Biochemist: The target is a DUF7508 domain-containing protein from the TACK group.

Target sequence: MLNRDNTWSDWLDFNEETISKIPQSAGVYMMHASMKILFIGGSENIKKSIQEKEKEPCISKATRVRYMQTGSYEQVSEDLIKDYQDRHEGNIPQCMSVG

Starting antibody Fv, numbered sequentially along each chain: VH: QVQLVQSGAEVKKPGSSVKVSCKASGGTLEDYVIGWVRQAPGQGLEWVGSVYAEYDMTNYARKFQGRVTITADKSSNIAYMELTSLRFEDTAVYYCARVLEISDDDDNLHIKHNFAVWGQGTTVTVSS VL: QSALTQPPSASGSPGQSVTISCTGTYNDDGVFDSVSWYQQHAGKVPKLMIFEVNKRASGVPDRFSGSKSGNTASLTVSGLQAEDEADYYCSSHVDPDEPMVFGGGTKLTVL

Predicted structure:
């Protein structure tokens, strides 16, 4: 598991104001609508990645976003997706299969 | 079998707060959405809010904006609903309920709130 | 009031069929793909009867069935029995910020 310095942000409103405050750093992030995780991602620059993903039709329907800063973003994102799959009969988050 | 056991009846004054607990047994609370539904005397069912502890997610009905907080304690397997600034119309039976199963398919953009397991209800009476 | 409209009452004689409607204010059929029906006897906790429009919950008799057409879902109770006398509520997802709303309820009387 990640150490105490790598912790999730609160769930934040998924809008331009919130995204402007997201650090330009390596990490992972998630989006949801109505408690359904729609997308899980990792990037060397999470702010830029989230800005690009916000434009995708499926992901743009999300209302909340949270992120975690980590240099291990590739492995952490793969682990998060695997954990999602373990709980959802092998399915990946909905907006990852359509986009 | 999963069972939900709620805390006992409460009598509260207007302007105060109430915190109702819902303990799950026979299953892990964090793997499911736990919802809170209330029913005022002689009235219908009303969704108050829900928590999905695995992802630290909550949703509240617009009617309860700013007055409700729903939490879950993973270690004790207890969910809580706290309602503040109580009014006479908050007098109701408050139920916790667990979804049938977290089933996620590609066609839906929401978690289905199919509440299959219900607690026994907690009567909250707001009286001066 | 509720975004889901139900008739306040319905009635039938033993052995007959009764259909209870649940109409949404949205024209999007996707809203009604998650419709559920709950039965509540007086003084008792609600019981899930139907979920995802037409799937029966465990232990629910096959005389309870669900369907939808457009923005209207229906619960049909065939072969009415005295114990079917109860309040019936539909529920559905409304929008991303309100994943669950109940209809106003229908009191079913068995004559």
């Amino acid at each position: 598991m990640l150490n105490r310095d790598n912790t999730w942000s609160d769930w934040l409103d998924f809008n331009e104001e919130t995204i402007s405050k997201i650090p330009q750093s390596a990490g992972v992030y998630m989006m949801h609508a109505s408690m359904k995780i729609l997308f899980i991602g990792g990037s060397e620059n999470i702010k830029k990645s989230i800005q690009e993903k916000e434009k995708e039709p499926c992901i743009s329907k999300a209302t909340r976003v949270r992120y975690m800063q980590t240099g291990s973003y590739e492995q952490v994102s793969e682990d998060l997706i695997k954990d999602y799959q373990d709980r959802h009969e092998g399915n990946i988050p909905q907006c990852m299969s359509v986009g | 079998q999963v069972q939900l056991v709620q805390s006992g009846a409460e009598v509260k004054k207007p302007g105060s707060s109430v915190k109702v607990s819902c303990k799950a047994s026979g299953g892990t609370l964090e793997d499911y959405v736990i919802g809170w539904v209330r029913q005022a005397p002689g009235q219908g069912l009303e969704w108050v809010g829900s928590v999905y502890a695995e992802y630290d997610m909550t949703n509240y009905a617009r009617k309860f904006q700013g007055r409700v907080t729903i939490t879950a304690d993973k270690s004790s397997n207890i969910a809580y609903m706290e309602l503040t600034s109580l009014r006479f119309e908050d007098t109701a039976v408050y139920y916790c309920a667990r979804v049938l199963e977290i089933s996620d398919d590609d066609d839906n953009l929401h978690i289905k709130h199919n509440f299959a397991v219900w607690g026994q209800g907690t009567t909250v009476t707001v009286s001066s | 009031q509720s975004a889901l409209t139900q008739p306040p009452s319905a009635s039938g004689s033993p052995g007959q069929s009764v259909t209870i409607s649940c109409t949404g204010t949205y024209n999007d059929d996707g809203v009604f793909d998650s419709v559920s029906w709950y039965q509540q006897h007086a003084g008792k906790v609600p019981k899930l009867m139907i979920f995802e429009v037409n799937k029966r919950a465990s232990g629910v008799p096959d005389r309870f069935s669900g369907s939808k057409s457009g923005n209207t879902a229906s619960l049909t109770v065939s072969g009415l029995q005295a114990e079917d006398e109860a309040d019936y509520y539909c529920s559905s997802h409304v929008d991303p910020d309100e994943p669950m709303v109940f209809g106003g309820g229908t009191k079913l009387t068995v004559l």

Structural biologist: All structures and binding outcomes here are predictions, with no measurements behind them.

Biochemist: What does VH p.Thr58Ser + p.Asp105Asn do?

Structural biologist: Computed binding goes up, and both swaps are carried forward. Position 58, in CDR-H2, only grazes target Met35 either way. In CDR-H3, Asn105 sits loosely by target Glu89 and Asn91, and VH Asp106 takes over the backbone hydrogen bond Asp105 made to target Lys36. Removing a negative charge near Glu89 may help, but neither swap is tested alone.

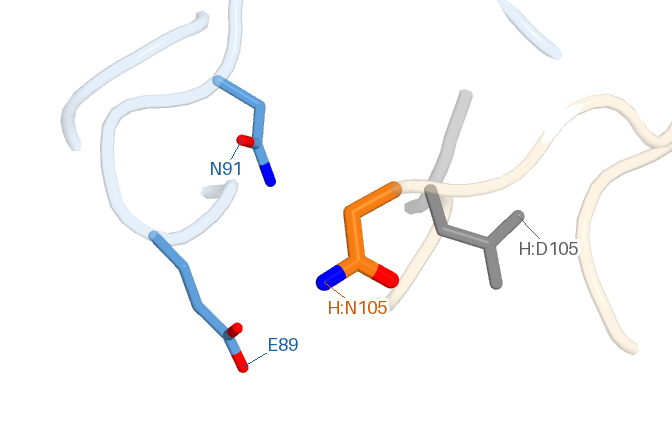
VH p.Asp105Asn near target Glu89 and Asn91, with the old side chain gray, the new one orange and target residues blue. Only one of the repeated predictions is pictured each time, with dashes for its possible hydrogen bonds; some don't hold up in repeat predictions, and the text doesn't count them.

Biochemist: What about VH p.Tyr52Leu + p.Asp56Asn, both in CDR-H2?

Structural biologist: Computed binding goes down sharply. Asp56 has a salt bridge with target Arg66 and a backbone hydrogen bond to target Trp11; neutral Asn makes neither. Leu52 still brushes target Met35 but loses tyrosine's slight contact with His88. The lost charge pair is a plausible cause, though either swap could contribute.

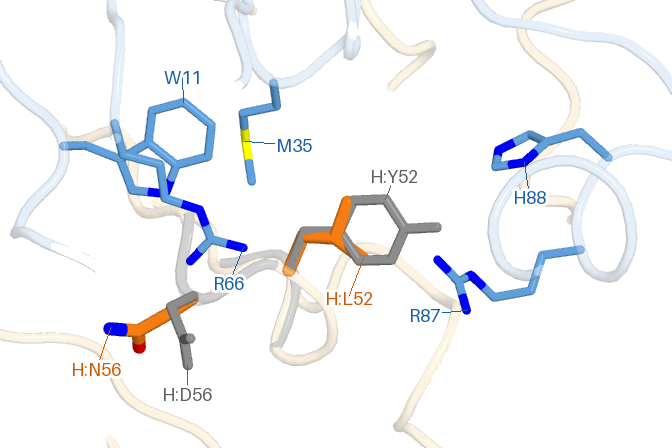
VH p.Tyr52Leu + p.Asp56Asn with target Trp11, Met35, Arg66 and His88.

Biochemist: And VH p.Ile102Tyr + p.Leu109Trp, in CDR-H3?

Structural biologist: The calculation disfavors them. Ile102 rests against target His88, which Tyr hardly reaches. Trp109 keeps leucine's contacts with target Leu38 and Lys61 and adds Cys58 and Gln94. Touching more of the target does not rescue this pair.

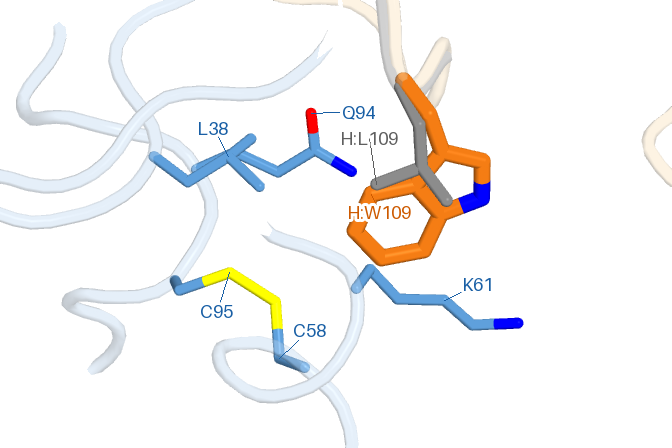
VH p.Leu109Trp among target Leu38, Cys58, Lys61 and Gln94.

Biochemist: How does VH p.Tyr55Leu with VL p.His93Leu + p.Pro99Thr fare?

Structural biologist: It is predicted to diminish binding greatly, and no reliable complex emerges. In the best design so far, CDR-H2 Tyr55 lies against target Met30 and Ile37 and makes backbone hydrogen bonds to Trp11 and Arg66. The two CDR-L3 residues only skim target Ser34. That makes losing the tyrosine the main suspect, without proving it.

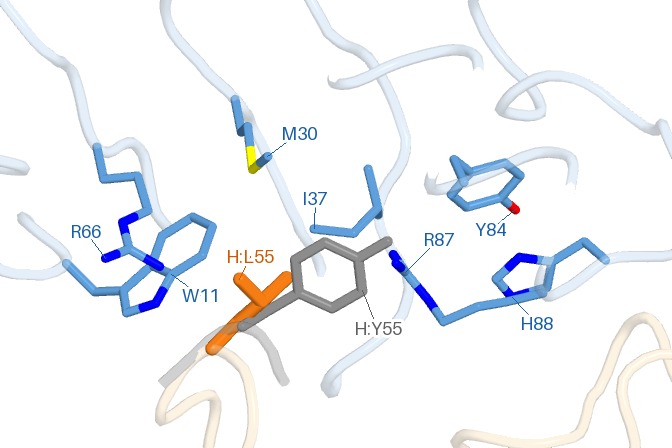
VH p.Tyr55Leu with target Trp11, Met30, Ile37 and Arg66.

Biochemist: What happens with VH p.Asn105Phe?

Structural biologist: Computed binding goes down. Phe presses against target Asn91, where Asn only hovered near that residue and Glu89. These neighbors are polar, so I infer that they offer a hydrophobic ring little in return.

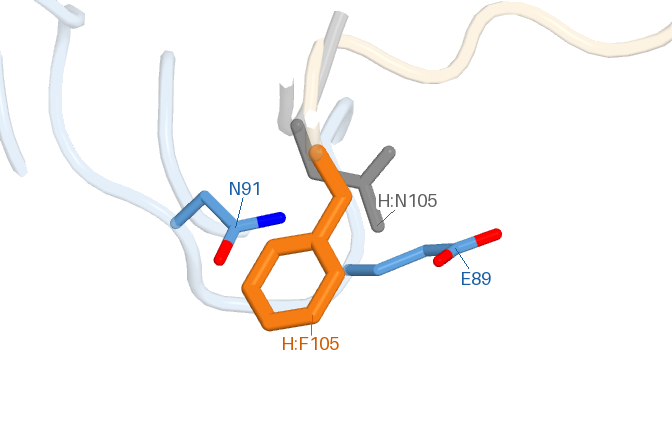
VH p.Asn105Phe beside target Glu89 and Asn91.

Biochemist: And VH p.Met57Gln, in CDR-H2?

Structural biologist: This candidate is strongly disfavored by the calculation, which cannot place the antibody with confidence. Met57 nestles among target Trp11, His32, Met35 and Ile37. Gln is about as long, but its amide needs hydrogen-bond partners that this largely nonpolar patch probably cannot supply.

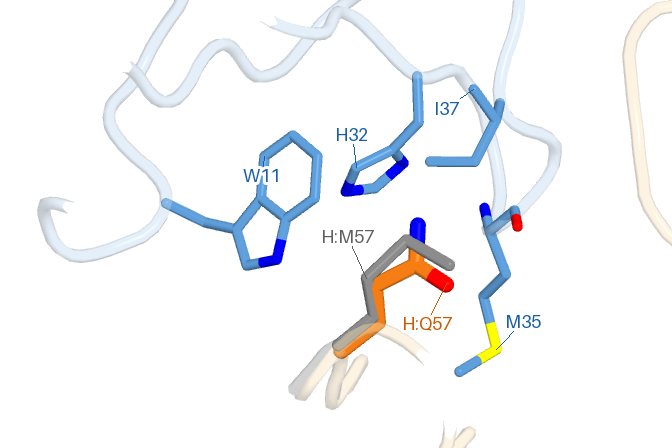
VH p.Met57Gln among target Trp11, His32, Met35 and Ile37.

Biochemist: What does VH p.Tyr52Lys give?

Structural biologist: It is predicted to diminish binding. Lys stays marginally in touch with target Met35 but not His88. Elsewhere, VH Glu30 replaces VH Asp31 in a salt bridge with target Arg87, and VH Tyr55 gains a hydrogen bond to target Asp83. VH Ser50 and Asp104 lose their packing against target Met35 and Lys36, respectively. The ring at 52 may support its neighbors, which would also fit the earlier leucine candidate.

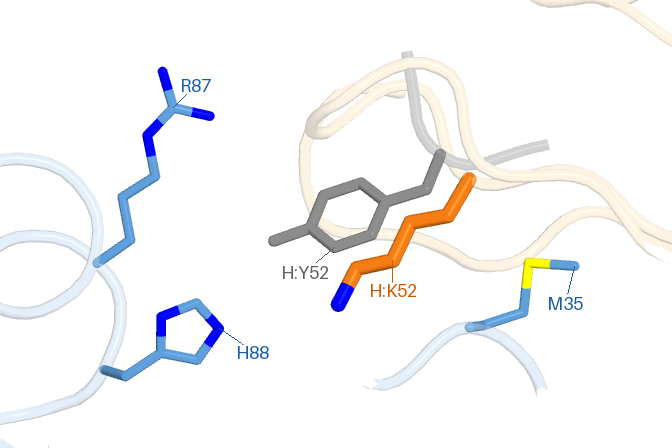
VH p.Tyr52Lys with target Met35, Arg87 and His88.

Biochemist: How about VH p.Tyr55Trp?

Structural biologist: Computed binding goes down a long way. Trp keeps the contacts with target Trp11, Met30 and Ile37 and reaches Tyr84, but loses the backbone hydrogen bond to Arg66. VH Asp106 also loses its bond to target Lys36, while VH Glu30 gains a salt bridge with target Arg87. The larger ring may shift the fit, so being aromatic seems insufficient here.

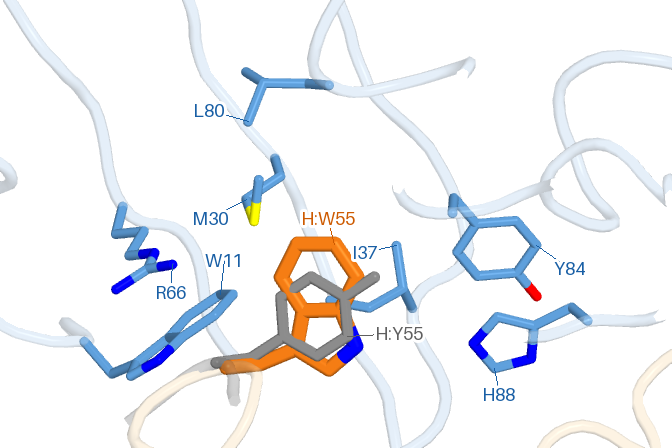
VH p.Tyr55Trp with target Trp11, Met30, Ile37, Arg66 and Tyr84.

Biochemist: And VH p.Glu54His, in CDR-H2?

Structural biologist: That swap is predicted to boost binding, and it joins the best design so far. Glu lies against target Arg87 and forms a salt bridge with it. His keeps the packing and hydrogen-bonds to both Arg87 and Asp83, a helical turn apart. Histidine can both donate and accept hydrogen bonds, which probably suits this oppositely charged pair better than an acid does.

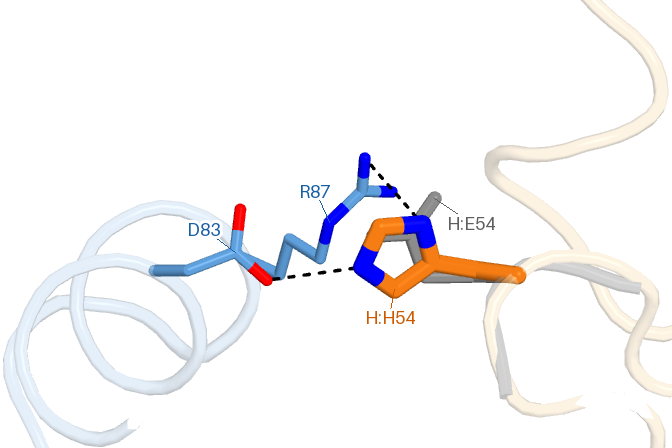
VH p.Glu54His beside target Asp83 and Arg87.

Biochemist: What comes of VH p.Asn105Gln with VL p.Pro99Thr?

Structural biologist: Computed binding is essentially unchanged, so neither swap is kept. The longer Gln hydrogen-bonds to target Glu89 and settles against Asn91, which Asn only brushed. VL Thr99 loses proline's faint contact with target Ser34. The new bond may be worth little, or the swaps may offset each other.

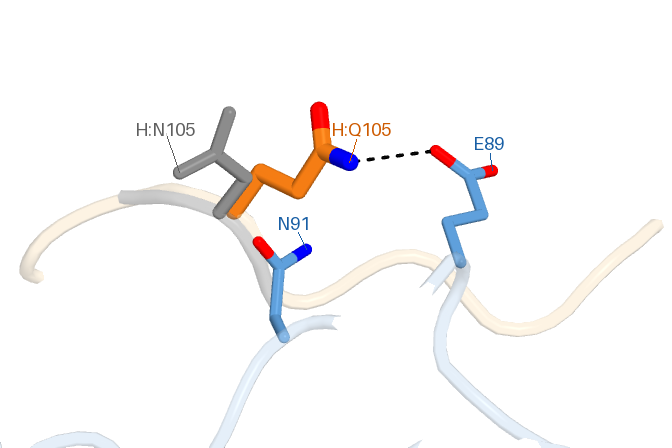
VH p.Asn105Gln with target Glu89 and Asn91.

Biochemist: What about VH p.Leu109His + p.Ile111Val + p.Lys112Asp, in CDR-H3?

Structural biologist: The calculation favors them, and all three are carried forward. His109 lies against target Leu38 and Lys61, as Leu did. Val111 keeps isoleucine's main-chain hydrogen bond with target Ser34 and its packing against Met35 and Lys36. Position 112 has no lasting target contact before or after.

The differences appear elsewhere. VH Tyr52 now rests on target Met35, VH Asn108 gains a backbone hydrogen bond to target Gln94, and VL His93 hydrogen-bonds to target Ser34. VH Glu101 also no longer sits close to the like-charged target Glu89. The loop may settle better, but no single swap can take the credit.

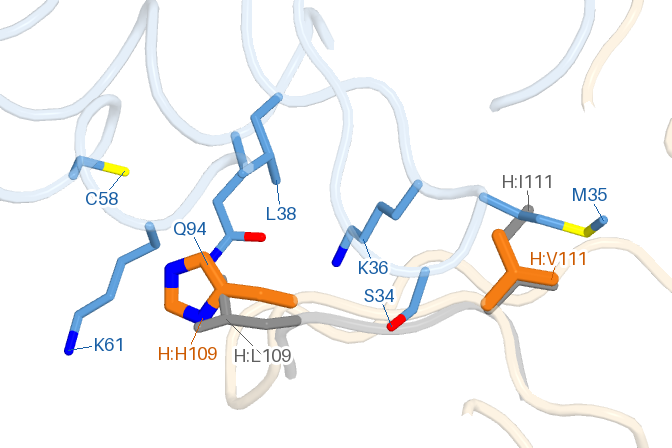
VH p.Leu109His + p.Ile111Val with target Ser34, Met35, Lys36, Leu38 and Lys61.

Biochemist: And VL p.Pro96Ile, in CDR-L3?

Structural biologist: Computed binding stays about level, and Pro is retained. Both residues make a backbone hydrogen bond to target Ser34 and lie against Thr63, so proline's ring appears dispensable for these contacts.

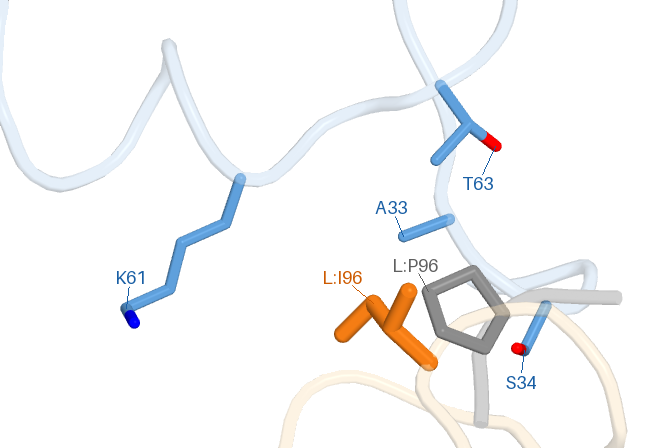
VL p.Pro96Ile beside target Ser34 and Thr63.

Biochemist: How does VH p.Val33Thr + p.His54Arg fare?

Structural biologist: Computed binding goes down steeply, with no dependable model of the complex. Val33, in CDR-H1, contacts target Met35, and Thr would bring a hydroxyl to that nonpolar spot. Arg54 would replace the histidine bridging target Asp83 and Arg87, putting a positive charge beside Arg87. Either could be responsible.

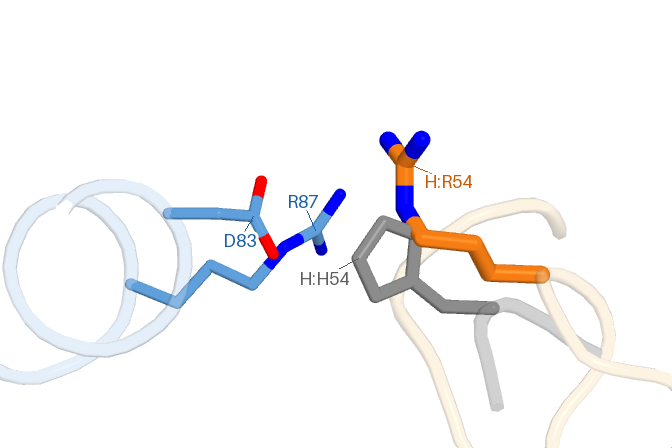
VH p.His54Arg laid onto the earlier design's pose, with target Asp83 and Arg87.

Biochemist: What happens with VH p.Ser58Leu + p.Asp104Thr?

Structural biologist: The pair is predicted to diminish binding. Position 58 remains at the fringe of target Met35. Asp104, in CDR-H3, has a salt bridge with target Lys36, hydrogen-bonds to Tyr84 and Asn91, and rests against His88; Thr holds none of these. VH Ile102 gains packing against target His88, but VH Tyr52 loses its packing on target Met35 and VL His93 its bond to target Ser34. Losing the carboxylate is the likelier cause, though it is not tested alone.

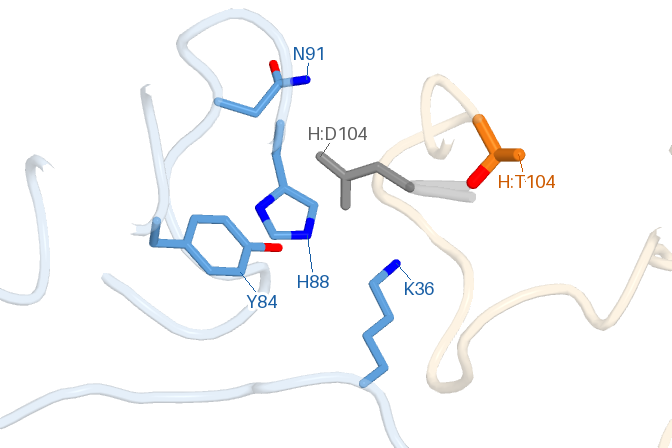
VH p.Asp104Thr with target Lys36, Tyr84, His88 and Asn91.

Biochemist: And VH p.Tyr55Lys?

Structural biologist: The calculation heavily disfavors it and finds no convincing pose. Lys would put a positive charge where the tyrosine ring covers target Met30 and Ile37, close to Arg66. Taken with the Leu and Trp candidates, this suggests the site wants tyrosine's particular size and shape.

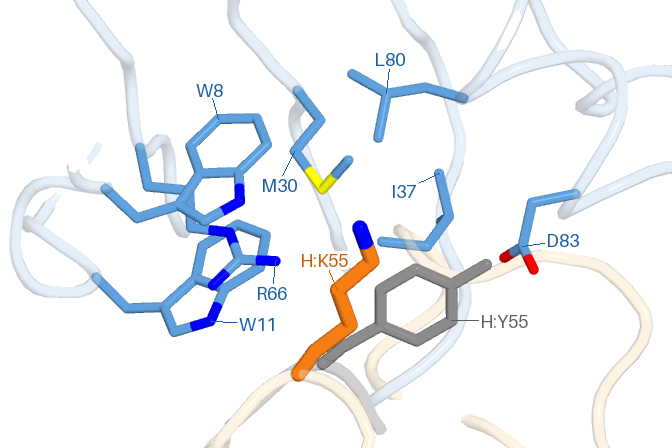
VH p.Tyr55Lys laid onto the earlier design's pose, with target Trp11, Met30, Ile37 and Arg66.

Biochemist: Which design comes out best overall?

Structural biologist: The one carrying VH p.Glu54His + p.Thr58Ser + p.Asp105Asn + p.Leu109His + p.Ile111Val + p.Lys112Asp, with VL unchanged. Its computed binding is far above that of the start, and its interface is predicted with confidence.

Final sequence: VH: QVQLVQSGAEVKKPGSSVKVSCKASGGTLEDYVIGWVRQAPGQGLEWVGSVYAHYDMSNYARKFQGRVTITADKSSNIAYMELTSLRFEDTAVYYCARVLEISDNDDNHHVDHNFAVWGQGTTVTVSS VL: QSALTQPPSASGSPGQSVTISCTGTYNDDGVFDSVSWYQQHAGKVPKLMIFEVNKRASGVPDRFSGSKSGNTASLTVSGLQAEDEADYYCSSHVDPDEPMVFGGGTKLTVL

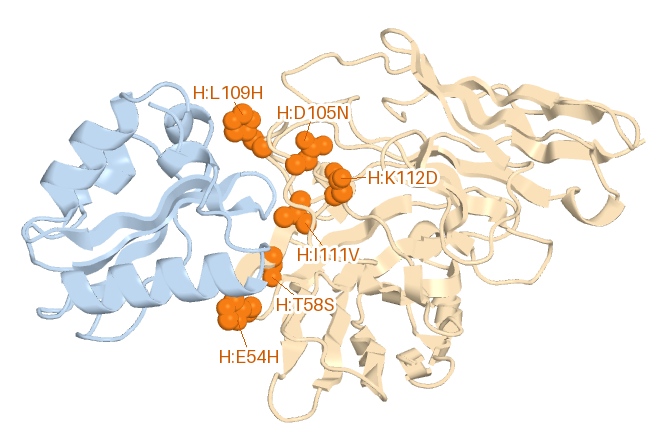
The whole final complex, with the target pale blue, the antibody pale orange and side chains that differ from the start as orange spheres.

Biochemist: So what does this target want from a binder?

Structural biologist: The predictions favor a closely fitted CDR-H2 on the patch formed by target Trp11, Met30, His32, Met35 and Ile37. That means tyrosine at VH 55 and a flexible nonpolar methionine at VH 57, with VH Val33 and Tyr52 also covering Met35.

Around that patch, the modelled interface pairs acids with the target's bases: VH Asp56 with Arg66, VH Asp104 with Lys36, VH Asp31 with Arg87, and the untested VL Asp29 and Asp97 with Lys61 and Arg64. At VH 54, facing both target Asp83 and Arg87, histidine is favored over an acid. A neutral amide suits VH 105, while VH 111 and VL 96 make backbone bonds to target Ser34 and tolerate a similar nonpolar side chain.

The predictions argue against replacing VH Tyr52 or Tyr55, making VH 57 polar and, less certainly, removing the acids at VH 56 and 104. They also discourage adding large rings just for contact: the candidates that do so at VH 55, 105 and 109 touch more of the target there, yet their computed binding goes down.